The site on this HPt domain-containing protein from a Chloroflexota bacterium poses a mixed chemical problem. Its helices present methionines and aromatic rings among charged side chains, while glycines leave stretches of backbone exposed. A binder has to cover the oily parts without stranding the polar groups away from water or a partner.

The target sequence is: MYVFNISIRVLDNYILRVGILQSMDDFDVEEWAEMQTKYVTHIISEIPKIKAALNSKDYEGLRIFGHNIKGSGGMYGFDDVTDVGFKMESLAKAEDFNSLEAVVGELETIINAKNCK

The starting binder, a 118-residue nanobody, is: QVQLQESGGGLVQAGGSLRLSCAASGYTSSIIAMGWYRQAPGKEREFVAAIISGVIANYADSVKGRFTISRDNAKNTVYLQMNSLKPEDTAVYYCAAGLNNQPFNLYWGQGTQVTVSS

Structure prediction before any mutation:
């Protein structure tokens, strides 16, 4: 199960962490991977709404979304999502459309890479 | 639905230690992750540490090596051991819980004050 459901990428992370931690069981690994997948999938499902908010200059909507991923990224092991959330929240407060356009593109890029098999 | 109760805050001298506890109650079967955030006066709430299923821990860079998060798997309780405390660690510390099907909607405790005097 571990070897089959855990890609080479996940196994590399486990070599670094499992060399220190010997106690992970199959259920915890599956639950962790499932939760990370749900988080990524949820953000992907929000991308059209975020793009629509950008195009309509709904800066408050962008601020709230940025705040939420800034707050939640670390909880699910995605520091890059946290960083994008911080940028998005700050730029939305500043109503900086051009920089927000770039940050939304950054979010889409990093989240699609996490969804890639 | 889920209620979180923090304890263990207080006043401590720089270089000292504190241990925070967070007990979850209510509909806890959907909790997959628990963690700690903090908010200093005049600043935004920031991530401190999280633990997933009692095994995988993630830390903010500013606390790595000084703070340790752990979870009692028999109870829905997490702990934050804070060592080598600095005045910059002064904040209200909030427990947070992530639910399986609500990754953006963290549940929050009421907060516990940690004050580190120089």

Every structure and binding outcome here comes from computation rather than experiment. Numbering is sequential along each chain and follows no antibody scheme.

The starting design is the first lead. It uses all three binding loops (CDR1, CDR2 and CDR3) and part of its framework. Binder Ala33, Phe47, Ala50 and Leu106 surround target Met75, CDR2 meets target Trp32, and CDR3 reaches target Tyr39 and His42.

## Step 1: Ala50→Thr

For the Ala50→Thr variant, the predicted binding affinity holds steady. In CDR2, Ala50 rests against target Met75. Threonine keeps that contact and adds a hydrogen bond to the methionine's backbone, which may only repay the cost of taking water away from the hydroxyl. Alanine stays.

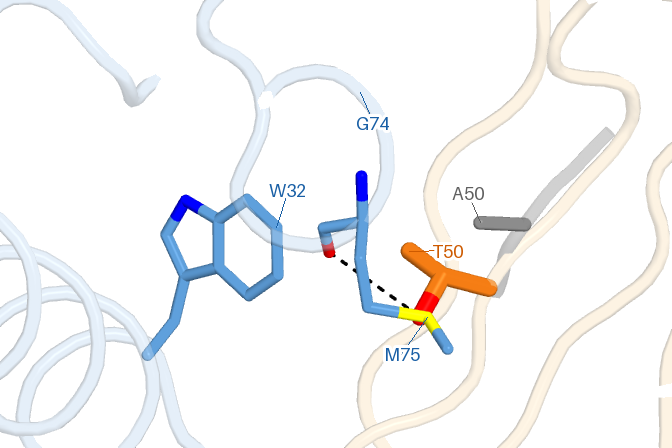
Ala50→Thr, with the old side chain in gray, the new one in orange, and target Trp32, Gly74 and Met75 in blue. Each close-up shows one of several predicted models, with close polar atoms joined by dashes; the discussion ignores those that don't recur across predictions.

## Step 2: Leu106→Pro

In the model, Leu106→Pro appears to compromise binding. Leu106 in CDR3 lies against target Ser72 and Met75, whereas the proline variant cannot be placed reliably on the target. Proline has less reach and constrains the backbone, and either could disturb this contact. The edit is dropped.

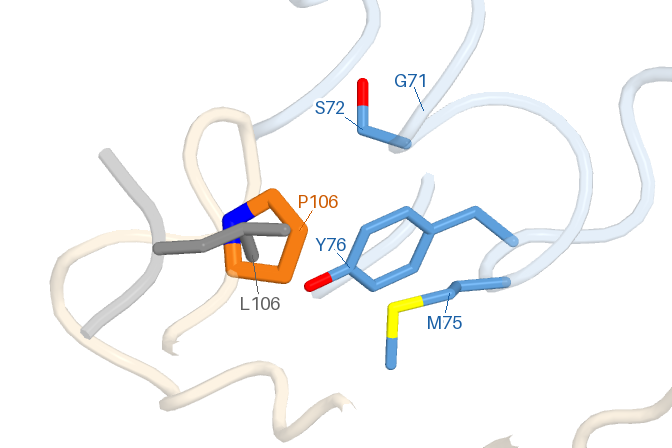
Leu106→Pro beside target Gly71, Ser72, Met75 and Tyr76.

## Step 3: Ile52→Val/Leu99→Ile

Modelling Ile52→Val/Leu99→Ile suggests unchanged binding to the target. At CDR2 position 52, valine meets target Trp32 as isoleucine does, and at CDR3 position 99 neither residue makes a lasting target contact. These conservative edits seem to preserve the existing fit, and neither is carried forward.

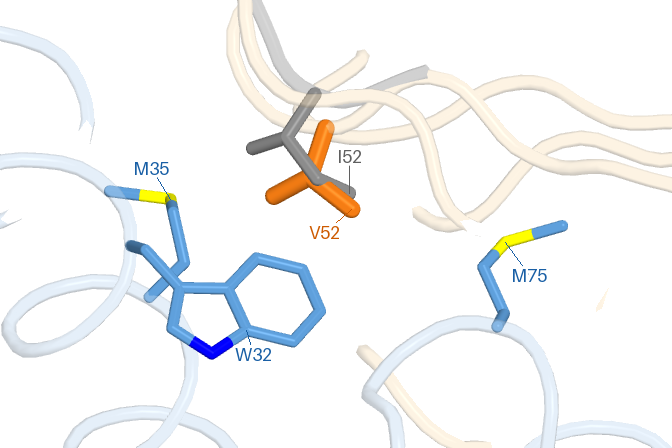
Ile52→Val near target Trp32, Met35 and Met75, with the old binder overlaid on the new pose.

## Step 4: Ile56→Ala

Against the target, the Ile56→Ala variant is predicted to perform better than the current lead. Shortening this CDR2 side chain removes its contact with target Trp32, and binder Ser53 loses its hydrogen bond to target Glu31. The loop may settle more comfortably with less bulk, but the contacts do not explain the gain. Ala56 joins the lead.

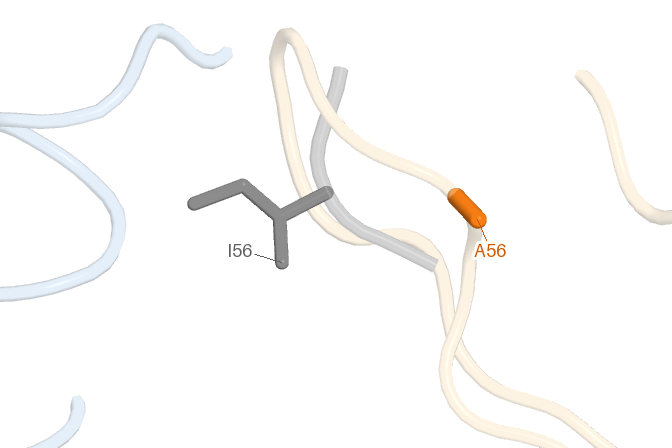
Ile56→Ala, with the old binder overlaid on the new pose and no target residue near enough to draw.

## Step 5: Ala33→Tyr

For the Ala33→Tyr variant, the computed affinity declines sharply. The methyl group of Ala33 in CDR1 sits against target Met75 and Tyr76, and with tyrosine no dependable complex emerges. There is probably no room for an aromatic ring, so the lead keeps alanine.

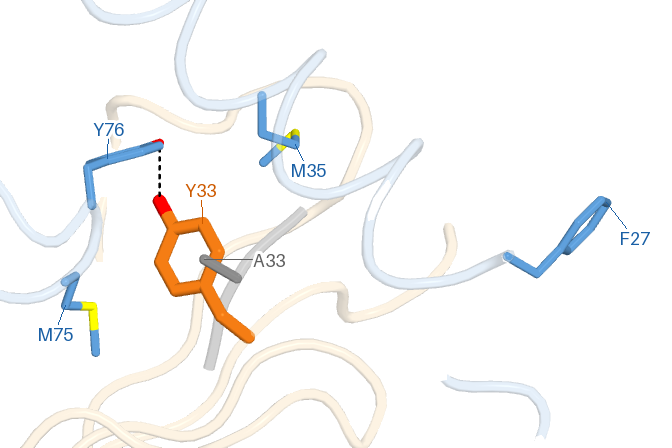
Ala33→Tyr among target Phe27, Met35, Met75 and Tyr76.

## Step 6: Val55→Thr/Leu106→Glu

As computed, Val55→Thr/Leu106→Glu appears to weaken binding. In the current lead, Val55 in CDR2 has no stable target contact, while Leu106 covers target Ser72 and Met75. The variant's placement is uncertain. A charge beside the methionine is a plausible cause, although this step cannot separate the two edits. Both are dropped.

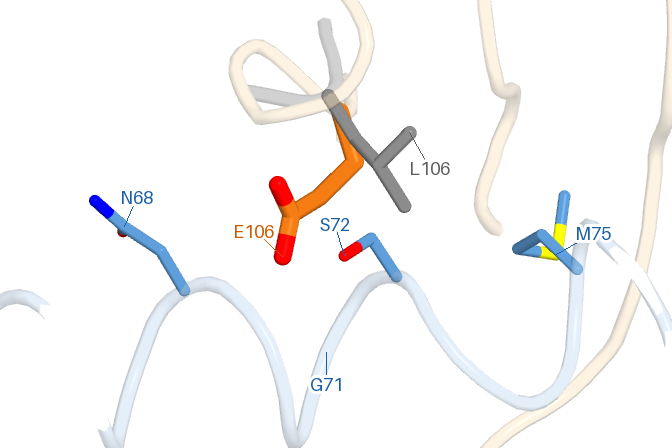
Leu106→Glu beside target Asn68, Gly71, Ser72 and Met75.

## Step 7: Asn100→Gln

Modelling Asn100→Gln suggests little change in binding. Asn100 in CDR3 only grazes target Lys38. The longer glutamine lies against that lysine, but binder Leu106 loses contact with target Ser72. The two changes may offset each other, and asparagine remains.

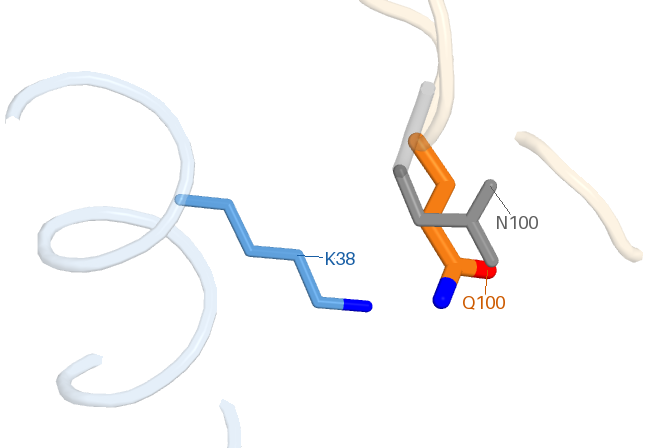
Asn100→Gln next to target Lys38.

## Step 8: Ser53→Trp

The Ser53→Trp variant is expected to perform worse than the current lead. Ser53 in CDR2 just brushes target Phe27 and Asp28, and tryptophan leaves the binder without a well-defined pose. The large indole probably crowds this edge of the interface, even with an aromatic neighbour on offer. Serine stays.

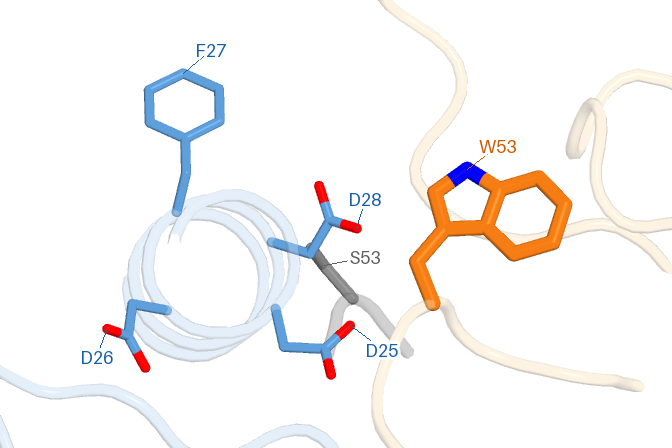
Ser53→Trp near target Asp25, Asp26, Phe27 and Asp28.

## Step 9: Leu106→Glu

For Leu106→Glu alone, the predicted affinity falls steeply. Leucine's contacts with target Ser72 and Met75 give way to an unreliable pose, probably because a carboxylate is costly to bury against methionine. Glutamate could therefore account for the loss in step 6, though the contacts do not explain why that loss is milder. Leucine is retained.

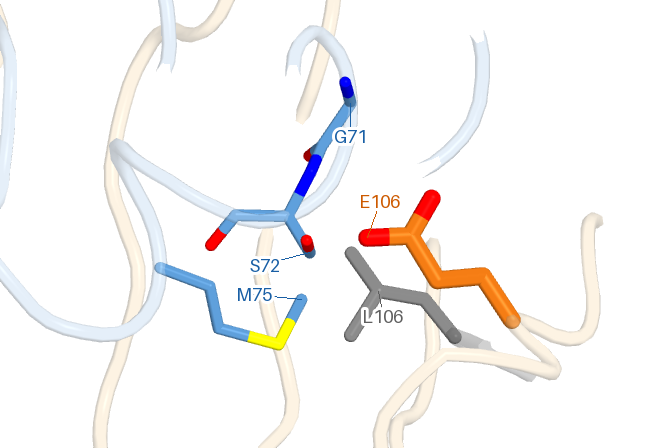
Leu106→Glu with target Gly71, Ser72 and Met75.

## Step 10: Phe104→Tyr

In the model, Phe104→Tyr appears to be neutral. Phe104 in CDR3 nestles among target Tyr39, His42, Phe65 and Asn68. Tyrosine keeps these neighbours, reaches target Ile69 and Glu46, and forms hydrogen bonds to that glutamate and, through its backbone, to target Ser72. The backbone of binder Asn101 also bonds to target His42. The new bonds may simply replace ones made to water, and the lead keeps phenylalanine.

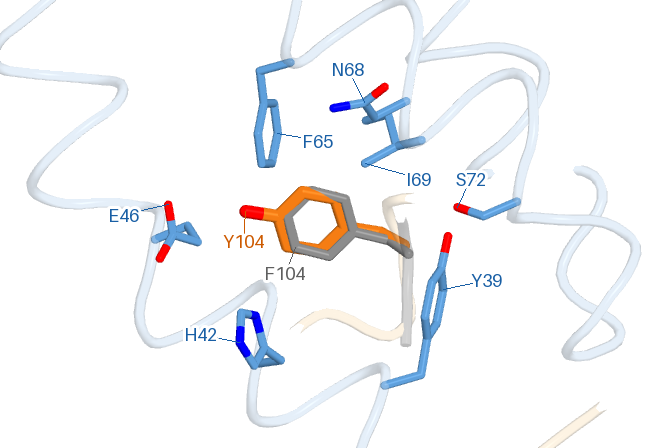
Phe104→Tyr among target Tyr39, His42, Glu46, Phe65, Asn68, Ile69 and Ser72.

## Step 11: Leu106→Lys

Modelling Leu106→Lys suggests much poorer binding to the target. Where leucine fits against target Ser72 and Met75, lysine yields no trustworthy arrangement. Both signs of charge now fare badly here, which points to a need for a nonpolar side chain, and the proline result suggests that shape matters too. Leu106 stays.

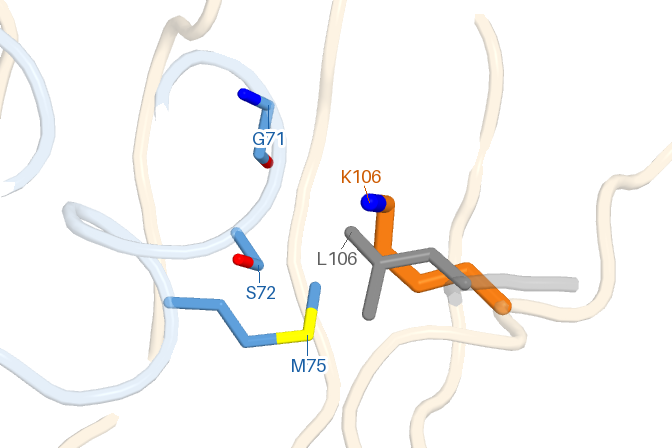
Leu106→Lys beside target Gly71, Ser72 and Met75.

## Step 12: Asn100→Ser

Against the target, the Asn100→Ser variant is predicted to perform on par with the current lead. A glancing contact with target Lys38 becomes a hydrogen bond from the serine backbone, and binder Glu44 gains a salt bridge to target Lys93. However, binder Pro103, Phe104 and Leu106 lose touch with target His42, Asn68 and Ser72, respectively. Polar gains seem to balance looser CDR3 packing, and the edit is not kept.

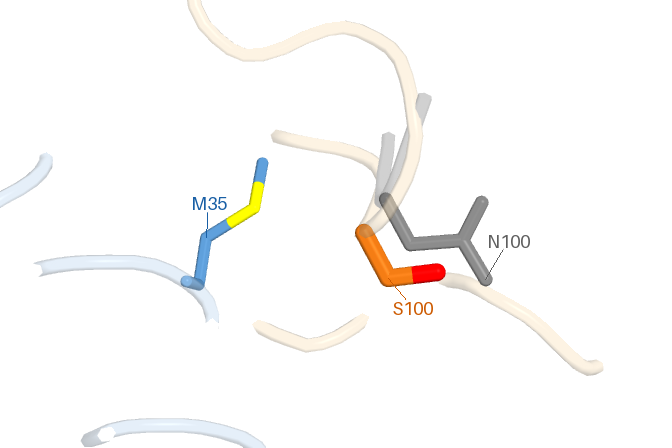
Asn100→Ser near target Met35, with the old binder overlaid on the new pose.

## Step 13: Gly35→Leu/Ile51→Leu

For the Gly35→Leu/Ile51→Leu variant, the modelled affinity declines greatly. In the current lead, Gly35 in CDR1 skims target Met75 and Ile51 in CDR2 skims target Phe27. The variant has no reliable placement. Adding a whole side chain at position 35 seems the likelier disruption, but neither edit is tested alone. Both are discarded.

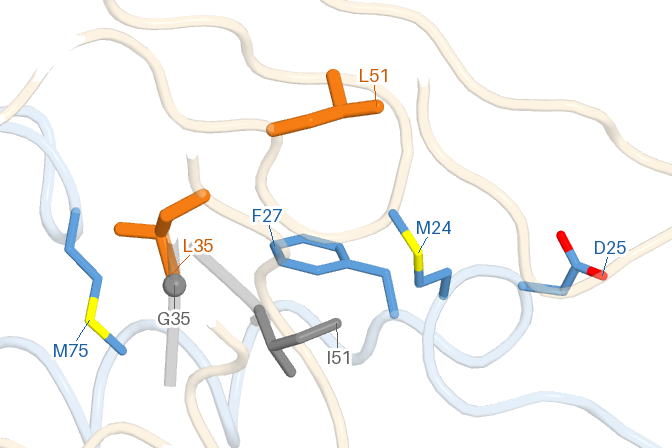
Gly35→Leu/Ile51→Leu with target Met24, Asp25, Phe27 and Met75.

## Step 14: Gly54→Arg/Asn105→Pro

As computed, Gly54→Arg/Asn105→Pro appears to boost binding greatly. In CDR2, position 54 trades a faint contact with target Phe27 for faint ones with target Met24 and Asp28. In CDR3, proline rests against target Asn68, to which asparagine was hydrogen-bonded. Binder Asn100 now leans on target Lys38 and forms a hydrogen bond to it.

Arginine may suit this acidic stretch of the target, and proline may hold CDR3 in a useful shape, but the credit cannot be divided. Both edits enter the lead.

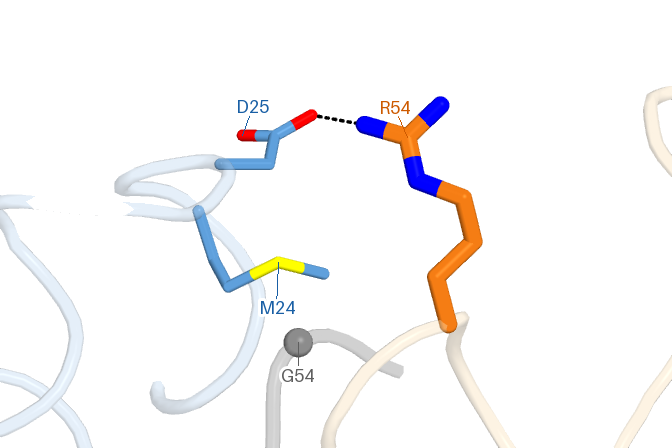
Gly54→Arg near target Met24 and Asp25, with the old binder overlaid on the new pose.

## Step 15: Gly98→Ile

Modelling Gly98→Ile suggests far poorer binding. Gly98 in CDR3 scarcely reaches target Tyr76. Isoleucine presses against target Met75 and Tyr76, but the binder shifts: its Ala33 loses both of those residues, and its Asn100 loses the hydrogen bond to target Lys38. The added bulk seems to wedge existing contacts apart, and glycine remains.

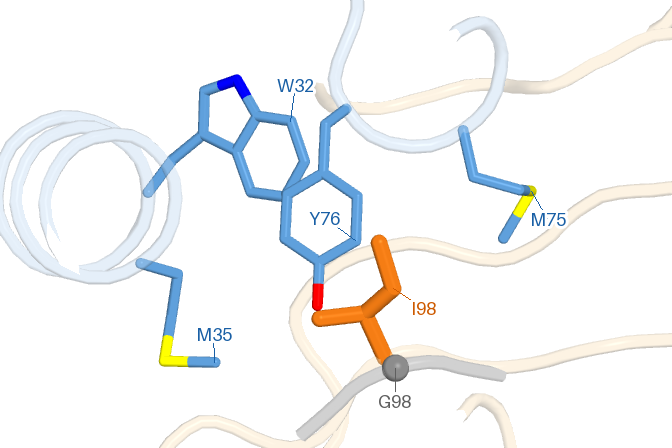
Gly98→Ile among target Trp32, Met35, Met75 and Tyr76, with the old binder overlaid on the new pose.

## Step 16: Val55→Gly

The Val55→Gly variant is predicted to perform better than the current lead. Val55 in CDR2 by now lies against target Met24 and Asp28. Glycine keeps only a light touch on the aspartate, and binder Ala33 loses contact with target Tyr76. These losses do not account for the improvement, though glycine might ease the turn of the loop. Gly55 is carried forward.

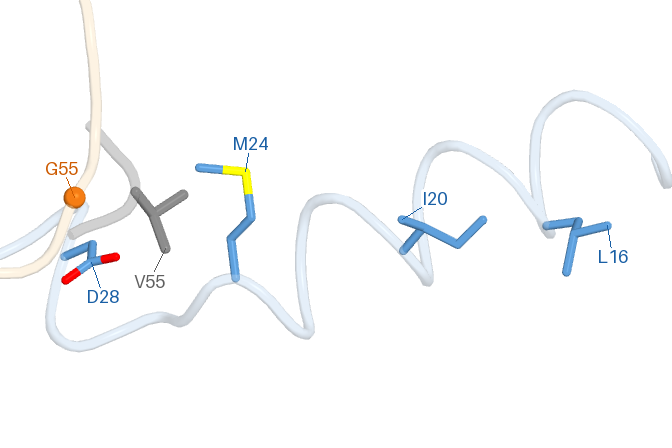
Val55→Gly near target Leu16, Ile20, Met24 and Asp28.

## Step 17: Gly35→Lys

For the Gly35→Lys variant, the predicted affinity drops sharply. Gly35 sits at the fringe of target Met75, and lysine finds no lasting partner. The binder moves, breaking its Ala33 contact with target Met75, its Tyr37 hydrogen bond to that residue's backbone, and its Glu44 salt bridge to target Lys70. A lack of room would fit both this result and step 13. Glycine stays.

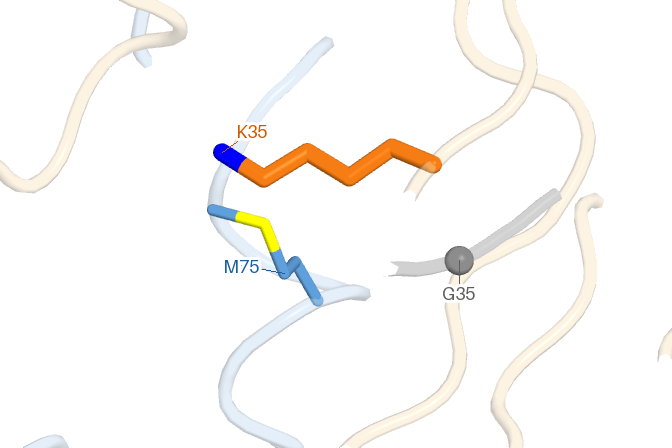
Gly35→Lys next to target Met75.

## Step 18: Gly98→Asp

In the model, Gly98→Asp appears to compromise binding severely. Aspartate turns glycine's marginal contact with target Tyr76 into a hydrogen bond, but binder Pro103 loses its own backbone bond to that tyrosine. Binder Ala33 and Asn100 also stop packing against target Met75 and Lys38, respectively. Since isoleucine fares badly too, space is probably the shared problem, and the lead keeps Gly98.

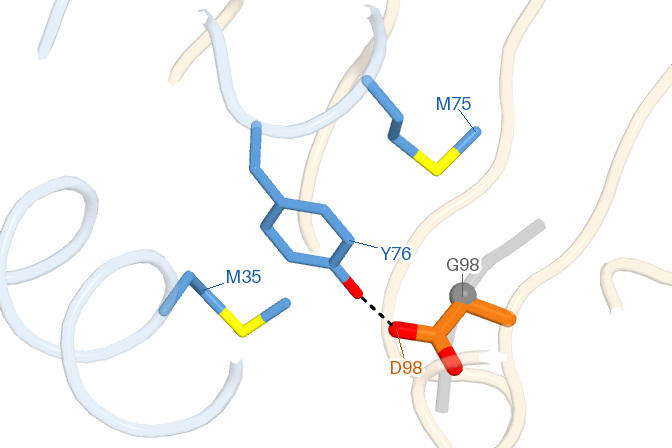
Gly98→Asp beside target Met35, Met75 and Tyr76.

## Step 19: Ile32→Leu

Modelling Ile32→Leu suggests better binding to the target. Ile32 in CDR1 meets only target Met35, while leucine also reaches target Lys38 and Tyr76. Moving the branch farther from the backbone seems to fit the same nonpolar bulk to more of the surface. Binder Tyr37 and Glu44 give up packing against target Gly71 and Phe86, respectively, but Glu44 also moves clear of target Glu89, which may relieve repulsion. Leu32 is kept.

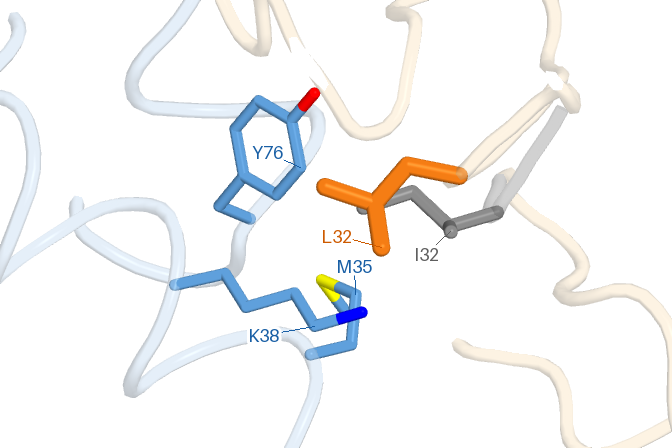
Ile32→Leu with target Met35, Lys38 and Tyr76.

## The design and the site

The best design carries Ile32→Leu/Gly54→Arg/Val55→Gly/Ile56→Ala/Asn105→Pro. It is predicted to bind far better than the start, with a confidently modelled interface.

Its sequence is: QVQLQESGGGLVQAGGSLRLSCAASGYTSSILAMGWYRQAPGKEREFVAAIISRGAANYADSVKGRFTISRDNAKNTVYLQMNSLKPEDTAVYYCAAGLNNQPFPLYWGQGTQVTVSS

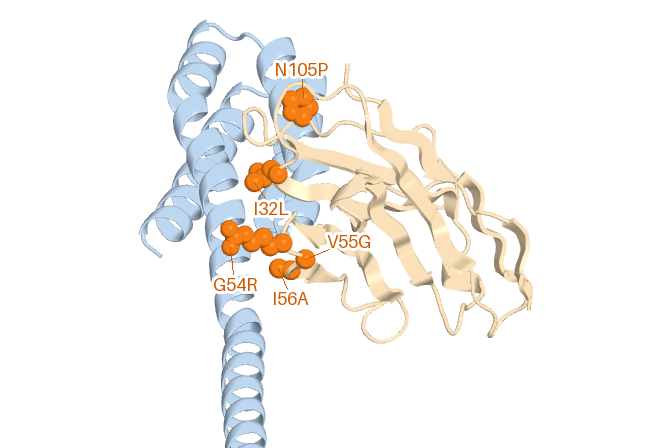
The whole final complex, with the target in pale blue, the binder in pale orange, and side chains that differ from the start as orange spheres.

The predictions favor a close, uncharged enclosure for target Met75, built from binder Ala33, Tyr37, Phe47, Ala50 and Leu106. Leucine is preferred at binder position 106, alanine at 33, and glycine at nearby 35 and 98. A second patch, around target Tyr39, His42 and Phe65, takes binder Pro103 and an aromatic ring at 104, where phenylalanine and tyrosine do about equally well. Binder Leu32 spans target Met35, Lys38 and Tyr76.

In CDR2, the predictions favor small residues at 55 and 56 and accept isoleucine or valine at 52, against target Trp32. In the final complex, binder Ala56 does reach target Asp28 and Trp32, and binder Arg54 forms a salt bridge with target Glu31. Arg54 and Pro105 are best kept together, since their benefit is seen only as a pair. Binder position 100 tolerates several neutral polar residues beside target Lys38, while binder Glu44 pairs with target Lys70 but is never varied.

The predictions disfavor charge or proline at binder position 106, large rings at 33 and 53, and added side chains at 35 and 98. Extra hydrogen bonds alone bring no predicted gain, and new contacts are best avoided when they displace the binder from target Met75 and Tyr76.